# Mutating a minibinder against a GldM C-terminal domain protein

The starting design is a 70-residue minibinder of four helices. Its target is a Spirosomataceae protein containing a gliding motility-associated GldM C-terminal domain.

Target sequence: MNTATYFLSLVLYYLASLTGNPGTSRFQHCAAAFLGSGMIVNEYTPSGKCSVTMKATGDLSVQTVDLGRAGAKAVEPIAFRIAIRDKDTKTLLSFSGEAMKKIAIEKVLARCKKGDAIILLTTDETYALPHNEIQVQ

Starting binder: SAIRDFLKEQGLSLFELLYVHYAFKRDPFFYMEMYKGAAGTDDDEEAEAMVEETIETLDELIEEKIAELQ

Computed backbone of the complex, before any changes:
Amino acid sequence: MNTATYFLSLVLYYLASLTGNPGTSRFQHCAAAFLGSGMIVNEYTPSGKCSVTMKATGDLSVQTVDLGRAGAKAVEPIAFRIAIRDKDTKTLLSFSGEAMKKIAIEKVLARCKKGDAIILLTTDETYALPHNEIQVQ
Amino acid sequence: SAIRDFLKEQGLSLFELLYVHYAFKRDPFFYMEMYKGAAGTDDDEEAEAMVEETIETLDELIEEKIAELQ
Repeated sequence: MNTATYFLSLVLYYLASLTGNPGTSRFQHCAAAFLGSGMIVNEYTPSGKCSVTMKATGDLSVQTVDLGRAGAKAVEPIAFRIAIRDKDTKTLLSFSGEAMKKIAIEKVLARCKKGDAIILLTTDETYALPHNEIQVQ
Repeated sequence: SAIRDFLKEQGLSLFELLYVHYAFKRDPFFYMEMYKGAAGTDDDEEAEAMVEETIETLDELIEEKIAELQ
């Protein structure tokens, strides 16, 4: 087994240990980013994309979603942290050390430039946020 | 690649691929440190490259799973 596959086997073992209950409903573990009451991702599918402009306003939050026939429906806000990926260096810079449940997006954008990405991180690892990257346009 | 072959062998569902992809994007430094421990190296650039390649490979596999829905 080469180093890469050994590393990945350790990663998958670790992640499986976090999710140890086989009865966990995946609908209760999915989340999405919201700006006010609107879901930011253009569609809640694997190909969904998130973007905001530098002039965006409103409360940024992460909420769990119920994935039913009518699409994704917001259920409950959860705690998250924010990082910003610089478009030029590709480095990730933490926005703050404290987790939050909402923040005025204007405060985040004040530290961004066009082309940066806002990266959302849930504090509870059992929640998946597949569309966690918001492109700043 | 070895990463791609290994991940395909695991038979991960689309949701599981999204979960692993999310995990790497959430805290890439953690996985860089895990790689350095596994490889027995102090090379941050090597670890970063491995994490980046893993993320790119997951993107490819996710796209392939989407294509299978067609």

All four binder helices meet the target's N-terminal helix, largely through hydrophobic side chains. Binder helix 2 also reaches the target's loops at Cys30, Pro46 and Glu125 to Leu129. Every structure and change in binding described here comes from computation, not measurement. Each mutant is built on the best design so far, the baseline, and compared with it.

## Thr54Ile

Thr54, in binder helix 4, only grazes the target's Phe7 and Leu8. Is Thr54Ile predicted to be a weaker or stronger partner?

Weaker, it appears, and it is dropped. No reliable bound structure emerges. Isoleucine seems suited to such oily neighbours, but it may need more room than is available, or the threonine hydroxyl may matter.

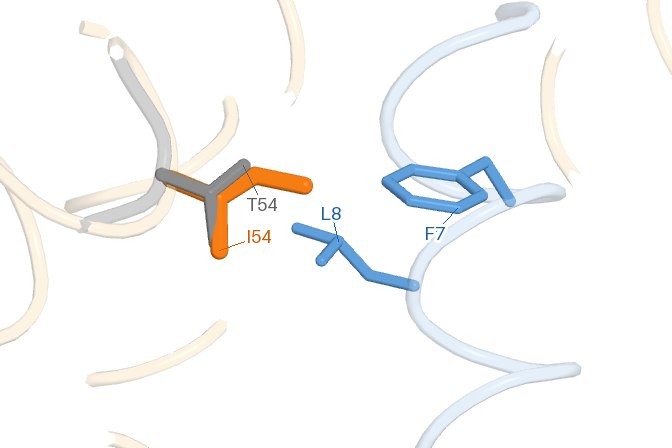
Thr54Ile laid onto the earlier pose near target Phe7 and Leu8, with the old side chain gray, the new orange and the target's residues blue. In every panel, a dashed line is a polar contact in that particular model; the description keeps to bonds found in a majority of the models.

## Tyr22Ser and Thr54Val

Binder Tyr22, in helix 2, rests on the target's Ala128 and Leu129, while Thr54 skims Phe7 and Leu8. True or false: Tyr22Ser with Thr54Val would outperform the baseline.

False, it is predicted to underperform, and its placement is uncertain. Serine gives up a broad ring and valine gives up a hydroxyl, so either could be responsible. The baseline stays.

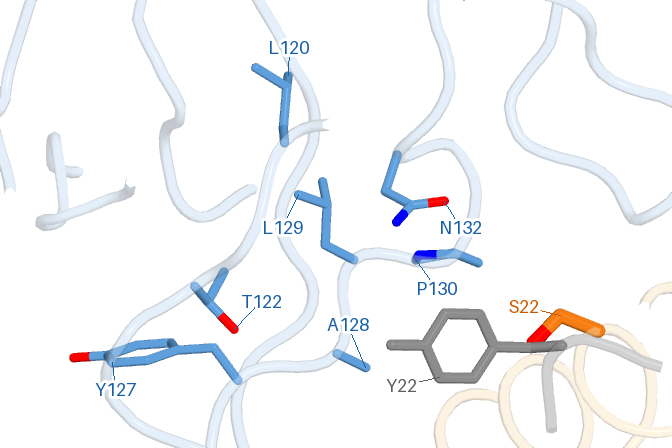
Tyr22Ser beside target residues including Tyr127, Ala128 and Leu129.

## Ile62Gln

Ile62, in binder helix 4, makes slight contact with the target's Pro46. Does Ile62Gln improve predicted binding?

Yes, it improves, and this mutant becomes the baseline. Gln62 settles against Pro46. Elsewhere, binder Tyr19 gains contact with target Thr19 and a hydrogen bond to the Thr126 backbone, and binder Val20 meets target Leu12. The benefit may come from a small shift in how the whole binder sits.

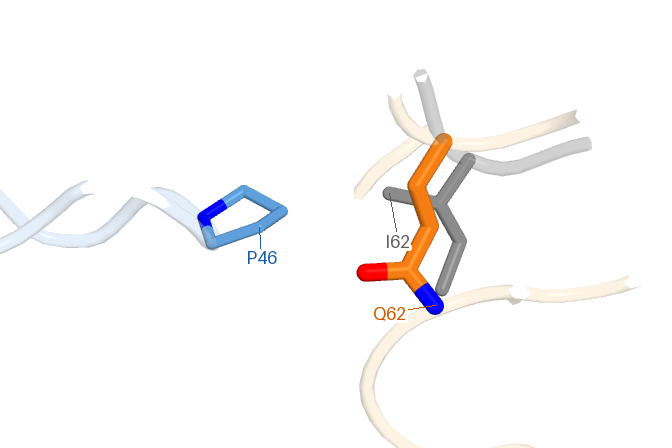
Ile62Gln beside target Pro46.

## Tyr31Met, Met34Ile, Tyr35Leu and Thr54Tyr

In binder helix 3, Tyr31 touches the target's Val11; Met34 covers Phe7, Leu10, Val11 and Tyr14; and Tyr35 lies on Thr3 and Phe7. Binder Thr54 brushes Phe7 and Leu8. Would Tyr31Met, Met34Ile, Tyr35Leu and Thr54Tyr together bind better or worse?

Far worse, by prediction, with no dependable pose, so none is kept. Removing two rings and adding one elsewhere probably spoils the fit around the target helix, though no single mutation can be blamed.

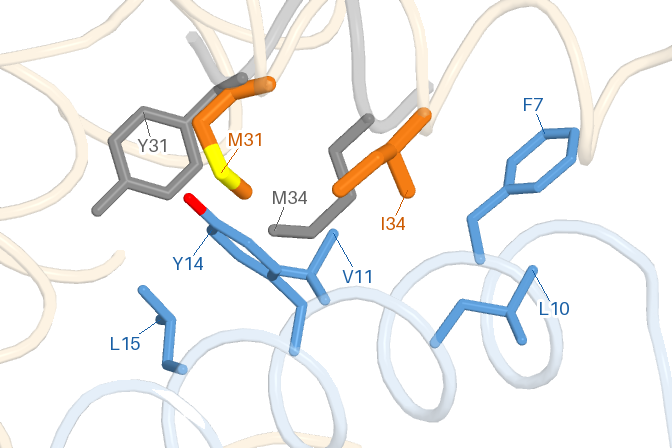
Met34Ile and Tyr31Met near target Phe7, Leu10, Val11, Tyr14 and Leu15.

## Phe15Glu

In the baseline, Phe15 of binder helix 2 leans on the target's Tyr44 and Leu67. Does Phe15Glu make a weaker or stronger partner?

Apparently neither: predicted binding is about level, and the baseline stands. Glu15 lies against target Cys30 and Leu67. Its methylene groups may supply enough packing to make a ring unnecessary.

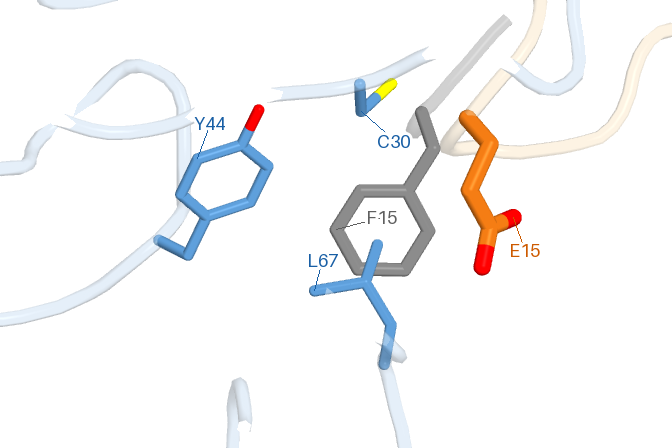
Phe15Glu among target Cys30, Tyr44 and Leu67.

## Gln10Asn

Gln10, in binder helix 1, sits against the target's Leu12. True or false: Gln10Asn would beat the baseline.

False, the two are predicted to tie, and the baseline holds. The shorter amide still reaches Leu12, and its backbone hydrogen-bonds to target Arg26. This may be offset by binder Tyr19 and Val20 losing touch with target Thr19 and Leu12, respectively.

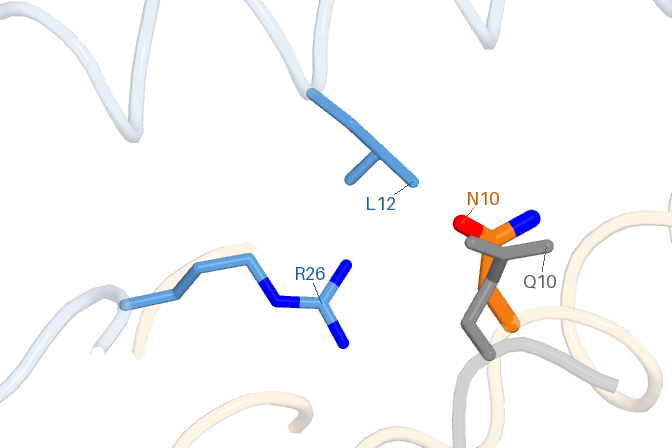
Gln10Asn with target Leu12 and Arg26.

## Leu7Ala, Leu18Tyr, Tyr19Met and Tyr35Phe

Binder Leu7 touches the target's Leu8, Leu18 touches Pro46 and Pro130, and Tyr35 touches Thr3 and Phe7. Binder Tyr19 spans target residues including Leu15, Phe27 and Ala128 and hydrogen-bonds to the Thr126 backbone. Does combining Leu7Ala, Leu18Tyr, Tyr19Met and Tyr35Phe improve binding?

No, predicted binding declines, and the set is discarded. With no trustworthy pose, the cause stays open. Alanine's smaller surface beside target Leu8 is one possibility.

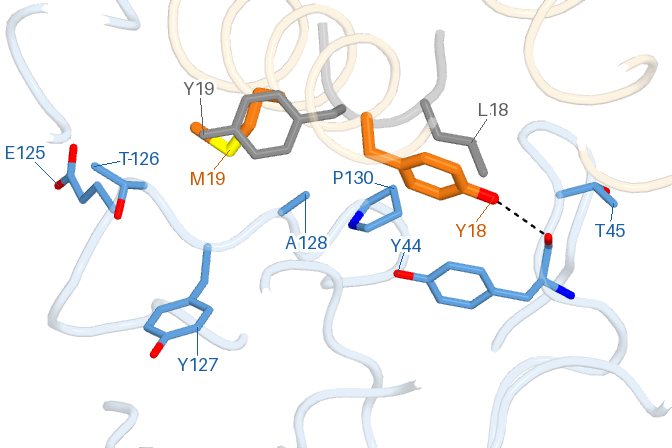
Tyr19Met and Leu18Tyr near target Tyr44, Thr45, Glu125 to Ala128, and Pro130.

## Phe15Tyr, Leu18Met, Thr54Val and Gln62Ile

Binder Phe15 contacts the target's Tyr44 and Leu67, Leu18 contacts Pro46 and Pro130, Thr54 grazes Phe7 and Leu8, and Gln62 meets Pro46. Would Phe15Tyr, Leu18Met, Thr54Val and Gln62Ile together bind better or worse?

Much worse, the prediction says, and no clear pose forms. The baseline remains. Each swap looks modest, but Thr54 has been replaced again, which makes it a suspect.

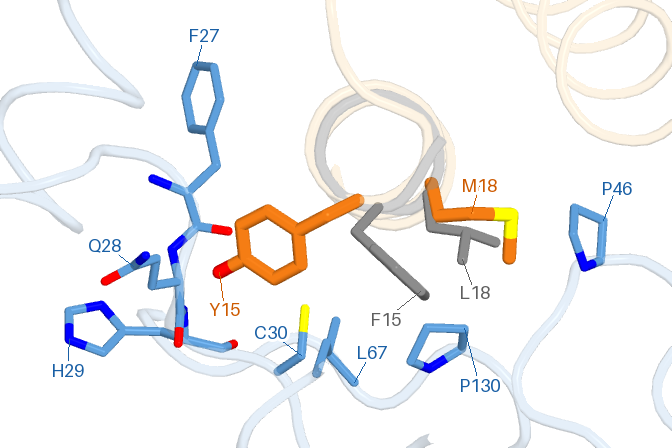
Phe15Tyr and Leu18Met laid onto the earlier pose, near target Phe27 to Cys30, Pro46, Leu67 and Pro130.

## Leu18Tyr

Leu18, in binder helix 2, lies against the target's Pro46 and Pro130. Is Leu18Tyr alone a weaker or stronger partner?

Neither, as modelled, so it is not adopted. Tyr18 reaches target Cys30, Tyr44 and Pro130 and hydrogen-bonds to the Tyr44 backbone. Binder Tyr22 gains a bond to the target's Thr122 backbone, and binder Glu63 meets Pro46. However, binder Tyr19 loses its bond to target Thr126, while Glu16 and Val20 leave target Phe27. Gains and losses plausibly cancel.

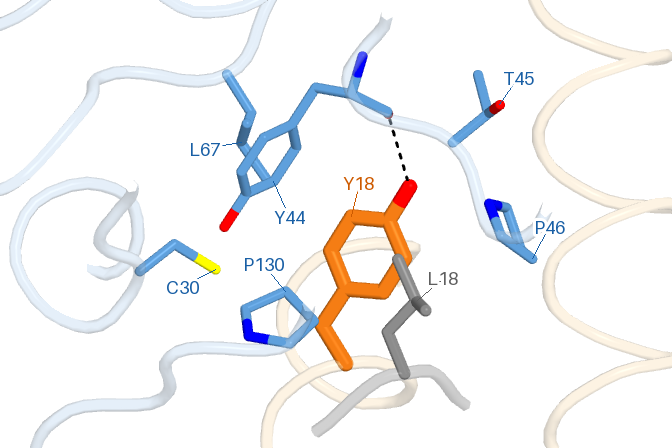
Leu18Tyr among target Cys30, Tyr44 to Pro46, Leu67 and Pro130.

## Met34Ile

Met34, in binder helix 3, covers the target's Phe7, Leu10, Val11 and Tyr14. True or false: Met34Ile alone would outperform the baseline.

False, the prediction is a draw, and methionine stays. The shorter isoleucine misses Tyr14 but keeps the rest, which seems to be enough hydrophobic cover for this patch.

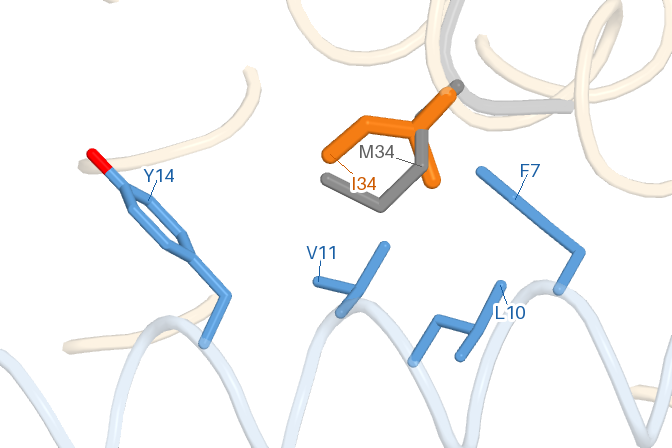
Met34Ile facing target Phe7, Leu10, Val11 and Tyr14.

## Gln10Asn, Phe15Glu, Leu18Tyr and Phe30Met

Binder Gln10 touches the target's Leu12, Phe15 touches Tyr44 and Leu67, and Leu18 touches Pro46 and Pro130. Phe30, in binder helix 3, rests on target Tyr14. Do Gln10Asn, Phe15Glu, Leu18Tyr and Phe30Met together improve binding?

Yes, predicted binding improves, and all four enter the baseline. Asn10 and Met30 keep their predecessors' partners, and Glu15 meets target Cys30 and Leu67. Tyr18 nestles among target Cys30, Tyr44, Pro46, Leu67 and Pro130, hydrogen-bonding to the Tyr44 backbone.

Removing the ring at binder position 15 may leave room for the one at 18. But although the first three mutations were each neutral alone, Phe30Met is never tried separately, so the credit belongs to the set.

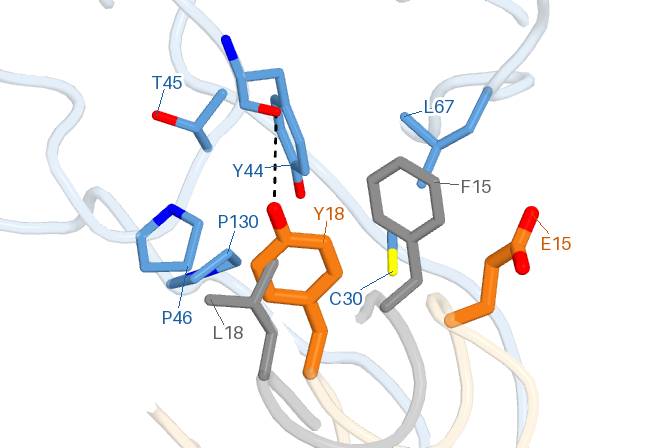
Leu18Tyr and Phe15Glu beside target Cys30, Tyr44 to Pro46, Leu67 and Pro130.

## Gly11Thr, Glu16Asp, Tyr18His and Glu63Phe

Gly11, in a binder loop, has no lasting target contact. Binder Glu16 forms a salt bridge with target Arg26 and touches Phe27, Tyr18 fills the pocket by target Tyr44, and Glu63 meets Pro46. Would Gly11Thr, Glu16Asp, Tyr18His and Glu63Phe together bind better or worse?

Far worse, as computed, and they are dropped. Thr11 still has no steady partner, Asp16 hardly reaches Arg26, and His18 moves to target Phe27 and Ala128. Binder Glu15 also loses its packing. Phe63 touches target Thr45, Pro46 and His131, but that apparently cannot offset a vacated pocket and a broken salt bridge.

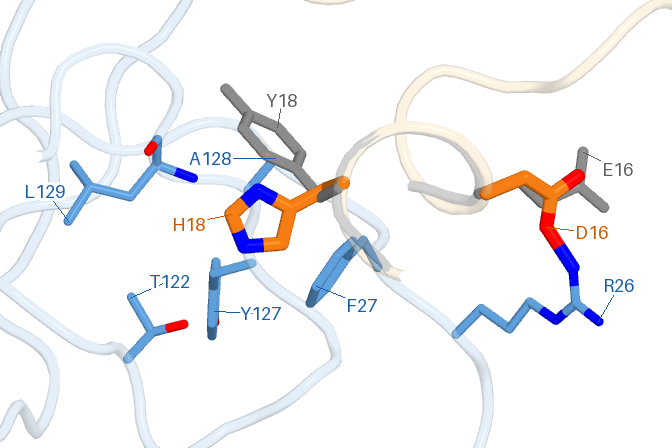
Tyr18His and Glu16Asp near target Arg26, Phe27 and Ala128, with the old binder laid onto the new pose.

## Arg26Leu and Thr54Trp

The binder's own Arg26, in helix 2, hydrogen-bonds to the side chain and backbone of target Thr122 and lies against Glu125. Binder Thr54 skims Phe7 and Leu8. Does Arg26Leu with Thr54Trp make a weaker or stronger partner?

Much weaker, it appears, with no credible pose predicted, so the baseline stays. Leucine cannot make arginine's hydrogen bonds, and tryptophan may crowd the target helix. Either could account for the drop.

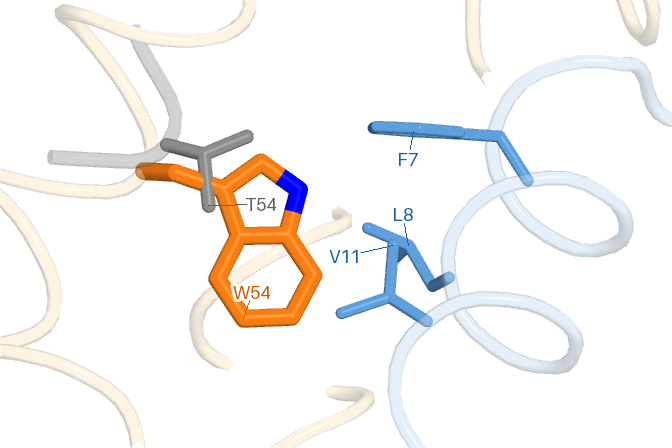
Thr54Trp beside target Phe7, Leu8 and Val11.

## Ala38Asp and Glu63Phe

Ala38, in binder helix 3, sits on the target's Tyr6 and Phe7, while Glu63, in helix 4, touches Pro46. True or false: Ala38Asp with Glu63Phe would outperform the baseline.

False, it is expected to fall short and is set aside. Phe63 stays on Pro46, and Asp38 adds target Leu10 to the old contacts. Pressing a charge onto this hydrophobic patch is probably costly, though Phe63 may share the blame.

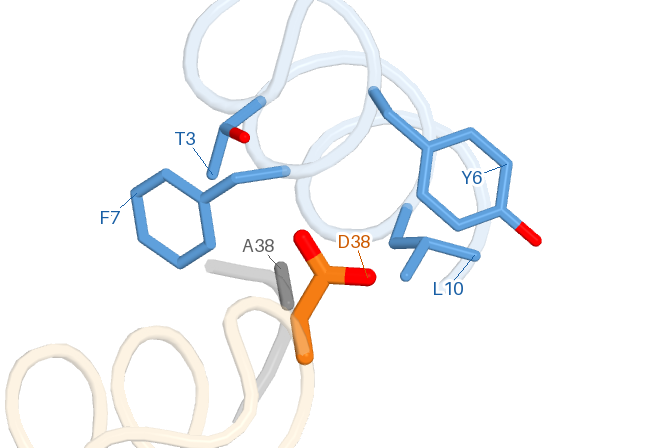
Ala38Asp near target Thr3, Tyr6, Phe7 and Leu10.

## Glu15Arg

Binder Glu15 lies on the target's Cys30 and Leu67. Does Glu15Arg improve binding?

No, the predicted binding falls, and glutamate stays. Arg15 leaves Leu67 and lies along target Phe27, Gln28 and Cys30, hydrogen-bonding to the Gln28 backbone. Since both a neutral ring and an acid are tolerated here, arginine's positive charge or length may be the problem.

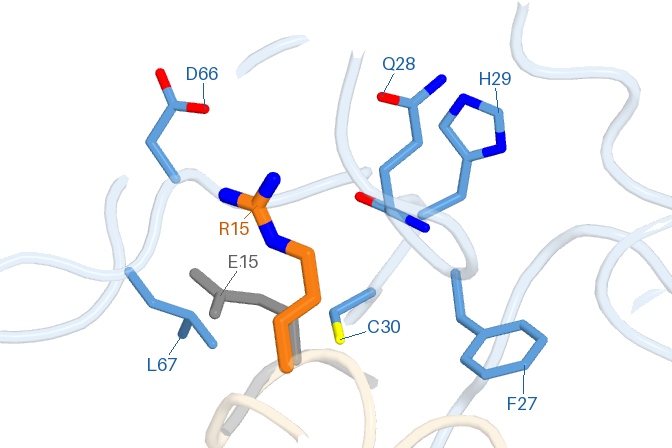
Glu15Arg near target Phe27 to Cys30, Asp66 and Leu67.

## Gln62Ile

Binder Gln62 rests on the target's Pro46. Would Gln62Ile, restoring the starting residue, bind better or worse?

Better, by prediction, and it becomes the baseline. Ile62 keeps the Pro46 contact and binder Leu69 reaches target Gly68, although binder Tyr22 and Arg26 each lose a hydrogen bond to target Thr122. The opposite swap helped earlier, and the contacts do not explain the reversal. The preference may depend on the mutations adopted in between.

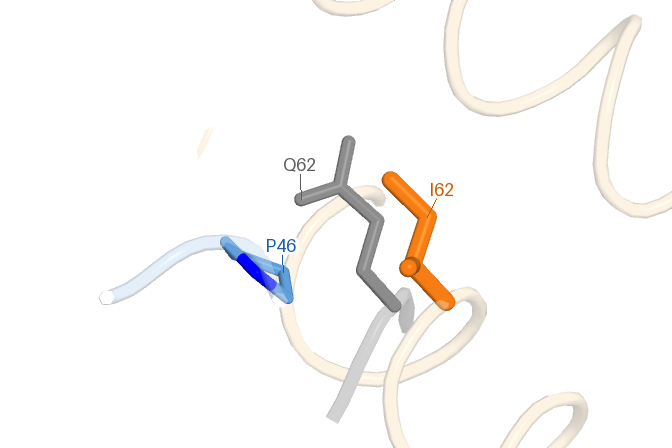
Gln62Ile beside target Pro46.

## Ala2Glu and Ile62Thr

Ala2, in binder helix 1, is only just in touch with the target's Asn2 and Thr5, while Ile62 sits on Pro46. Is Ala2Glu with Ile62Thr a weaker or stronger partner?

Stronger, the modelling suggests, and both are carried forward. Glu2 hydrogen-bonds to Asn2, and Thr62 stays on Pro46. Binder Tyr22 now bonds to the side chain and backbone of target Thr122 and touches Tyr127, while binder Leu69 leaves Gly68. The added polar contacts may explain the gain, but neither mutation is isolated.

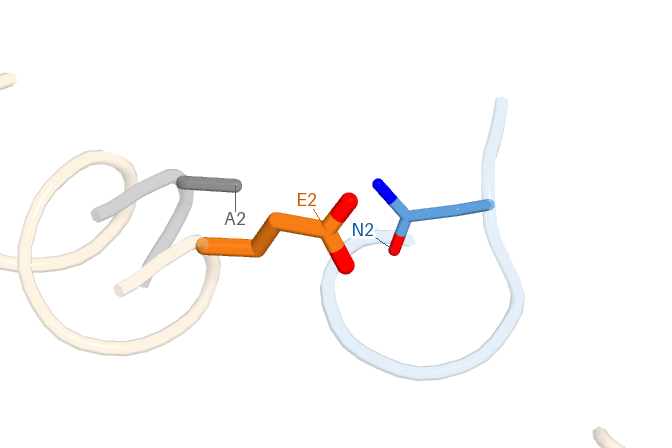
Ala2Glu beside target Asn2.

## Tyr19Met

Tyr19, in binder helix 2, touches the target's Leu15, Thr19 and Thr126 to Ala128 and hydrogen-bonds to the Glu125 backbone. True or false: Tyr19Met would beat the baseline.

False, they are predicted to be about equal, and tyrosine stays. Met19 touches only target Phe27 and Thr126. Binder Tyr18 loses its bond to target Tyr44, while binder Tyr31 gains contact with Tyr14. The contacts hardly explain why so little is lost, but tyrosine's many partners do not seem to make it essential.

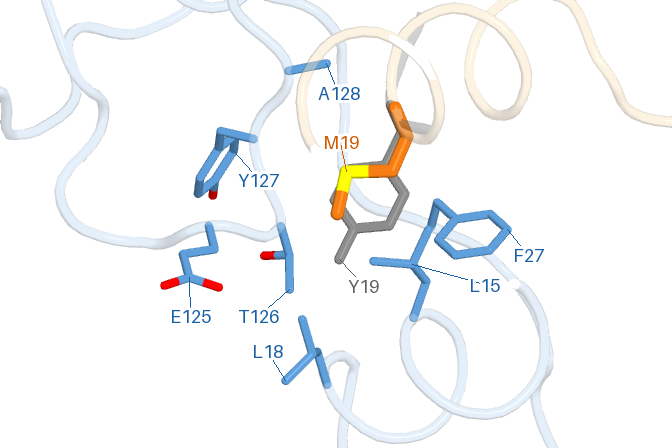
Tyr19Met among target Leu15, Leu18, Phe27 and Glu125 to Ala128.

## Glu15Tyr

Binder Glu15 still rests on the target's Cys30 and Leu67. Does Glu15Tyr improve binding?

No, predicted binding is on a par, and the baseline holds. Tyr15 meets target His29, Cys30 and Ala128 and hydrogen-bonds to the Thr126 backbone. In exchange, binder Tyr18 loses its bond to target Tyr44 and binder Tyr19 leaves Ala128. A negative charge here seems optional.

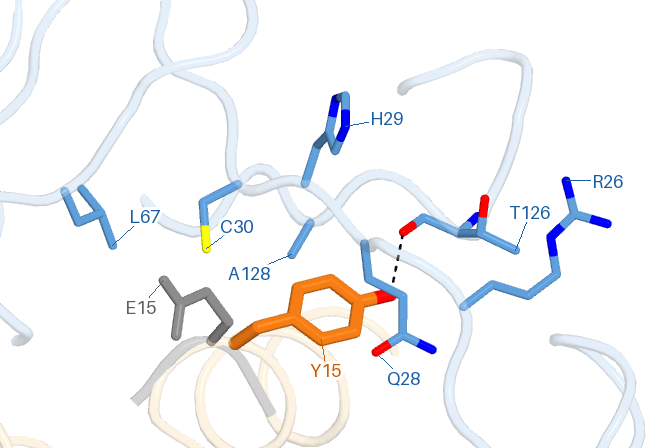
Glu15Tyr near target residues including His29, Cys30, Thr126 and Ala128.

## The best design and what the target asks for

The best design carries Ala2Glu, Gln10Asn, Phe15Glu, Leu18Tyr, Phe30Met and Ile62Thr. It is predicted to bind far better than the start, with a confidently modelled interface.

Final binder: SEIRDFLKENGLSLEELYYVHYAFKRDPFMYMEMYKGAAGTDDDEEAEAMVEETIETLDELTEEKIAELQ

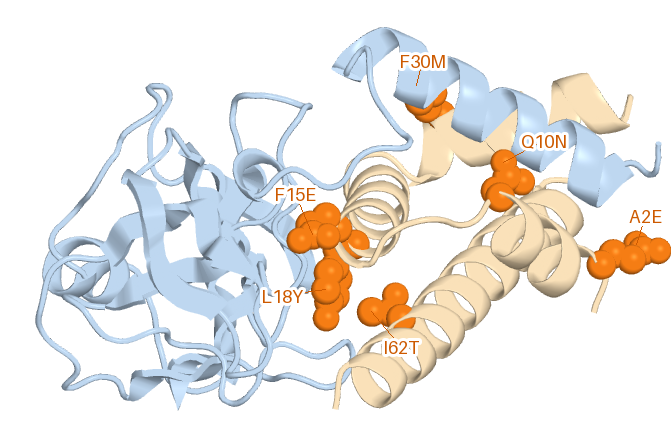
The final complex, with the target pale blue, the binder pale orange and side chains that differ from the start as orange spheres.

The predictions favor hydrophobic cover for the target's N-terminal helix, supplied by binder Ile3, Phe6, Val20, Ala23, Phe24, Met30, Tyr31, Met34, Tyr35, Ala38 and Met50. Isoleucine also serves at 34. Binder Thr54 is best left alone: every mutant replacing it fares worse, although only isoleucine is tested singly.

Against the target's loops, the favored designs combine a ring with hydrogen-bonding groups. Binder Tyr18 fills the pocket by target Tyr44 and Pro46, binder Tyr22 and Arg26 bond to target Thr122, and binder Lys25 bonds to target Pro130 and Asn132. At the other edge, binder Glu2 pairs with target Asn2. Binder position 19 accepts tyrosine or methionine, 15 accepts glutamate, phenylalanine or tyrosine, and the best residue at 62 seems to depend on context.

The predictions argue against arginine at binder position 15. Less directly, since these mutations come in groups, they discourage a charge at 38, phenylalanine at 63, shorter side chains at 16, 18 or 22, and the loss of binder Arg26.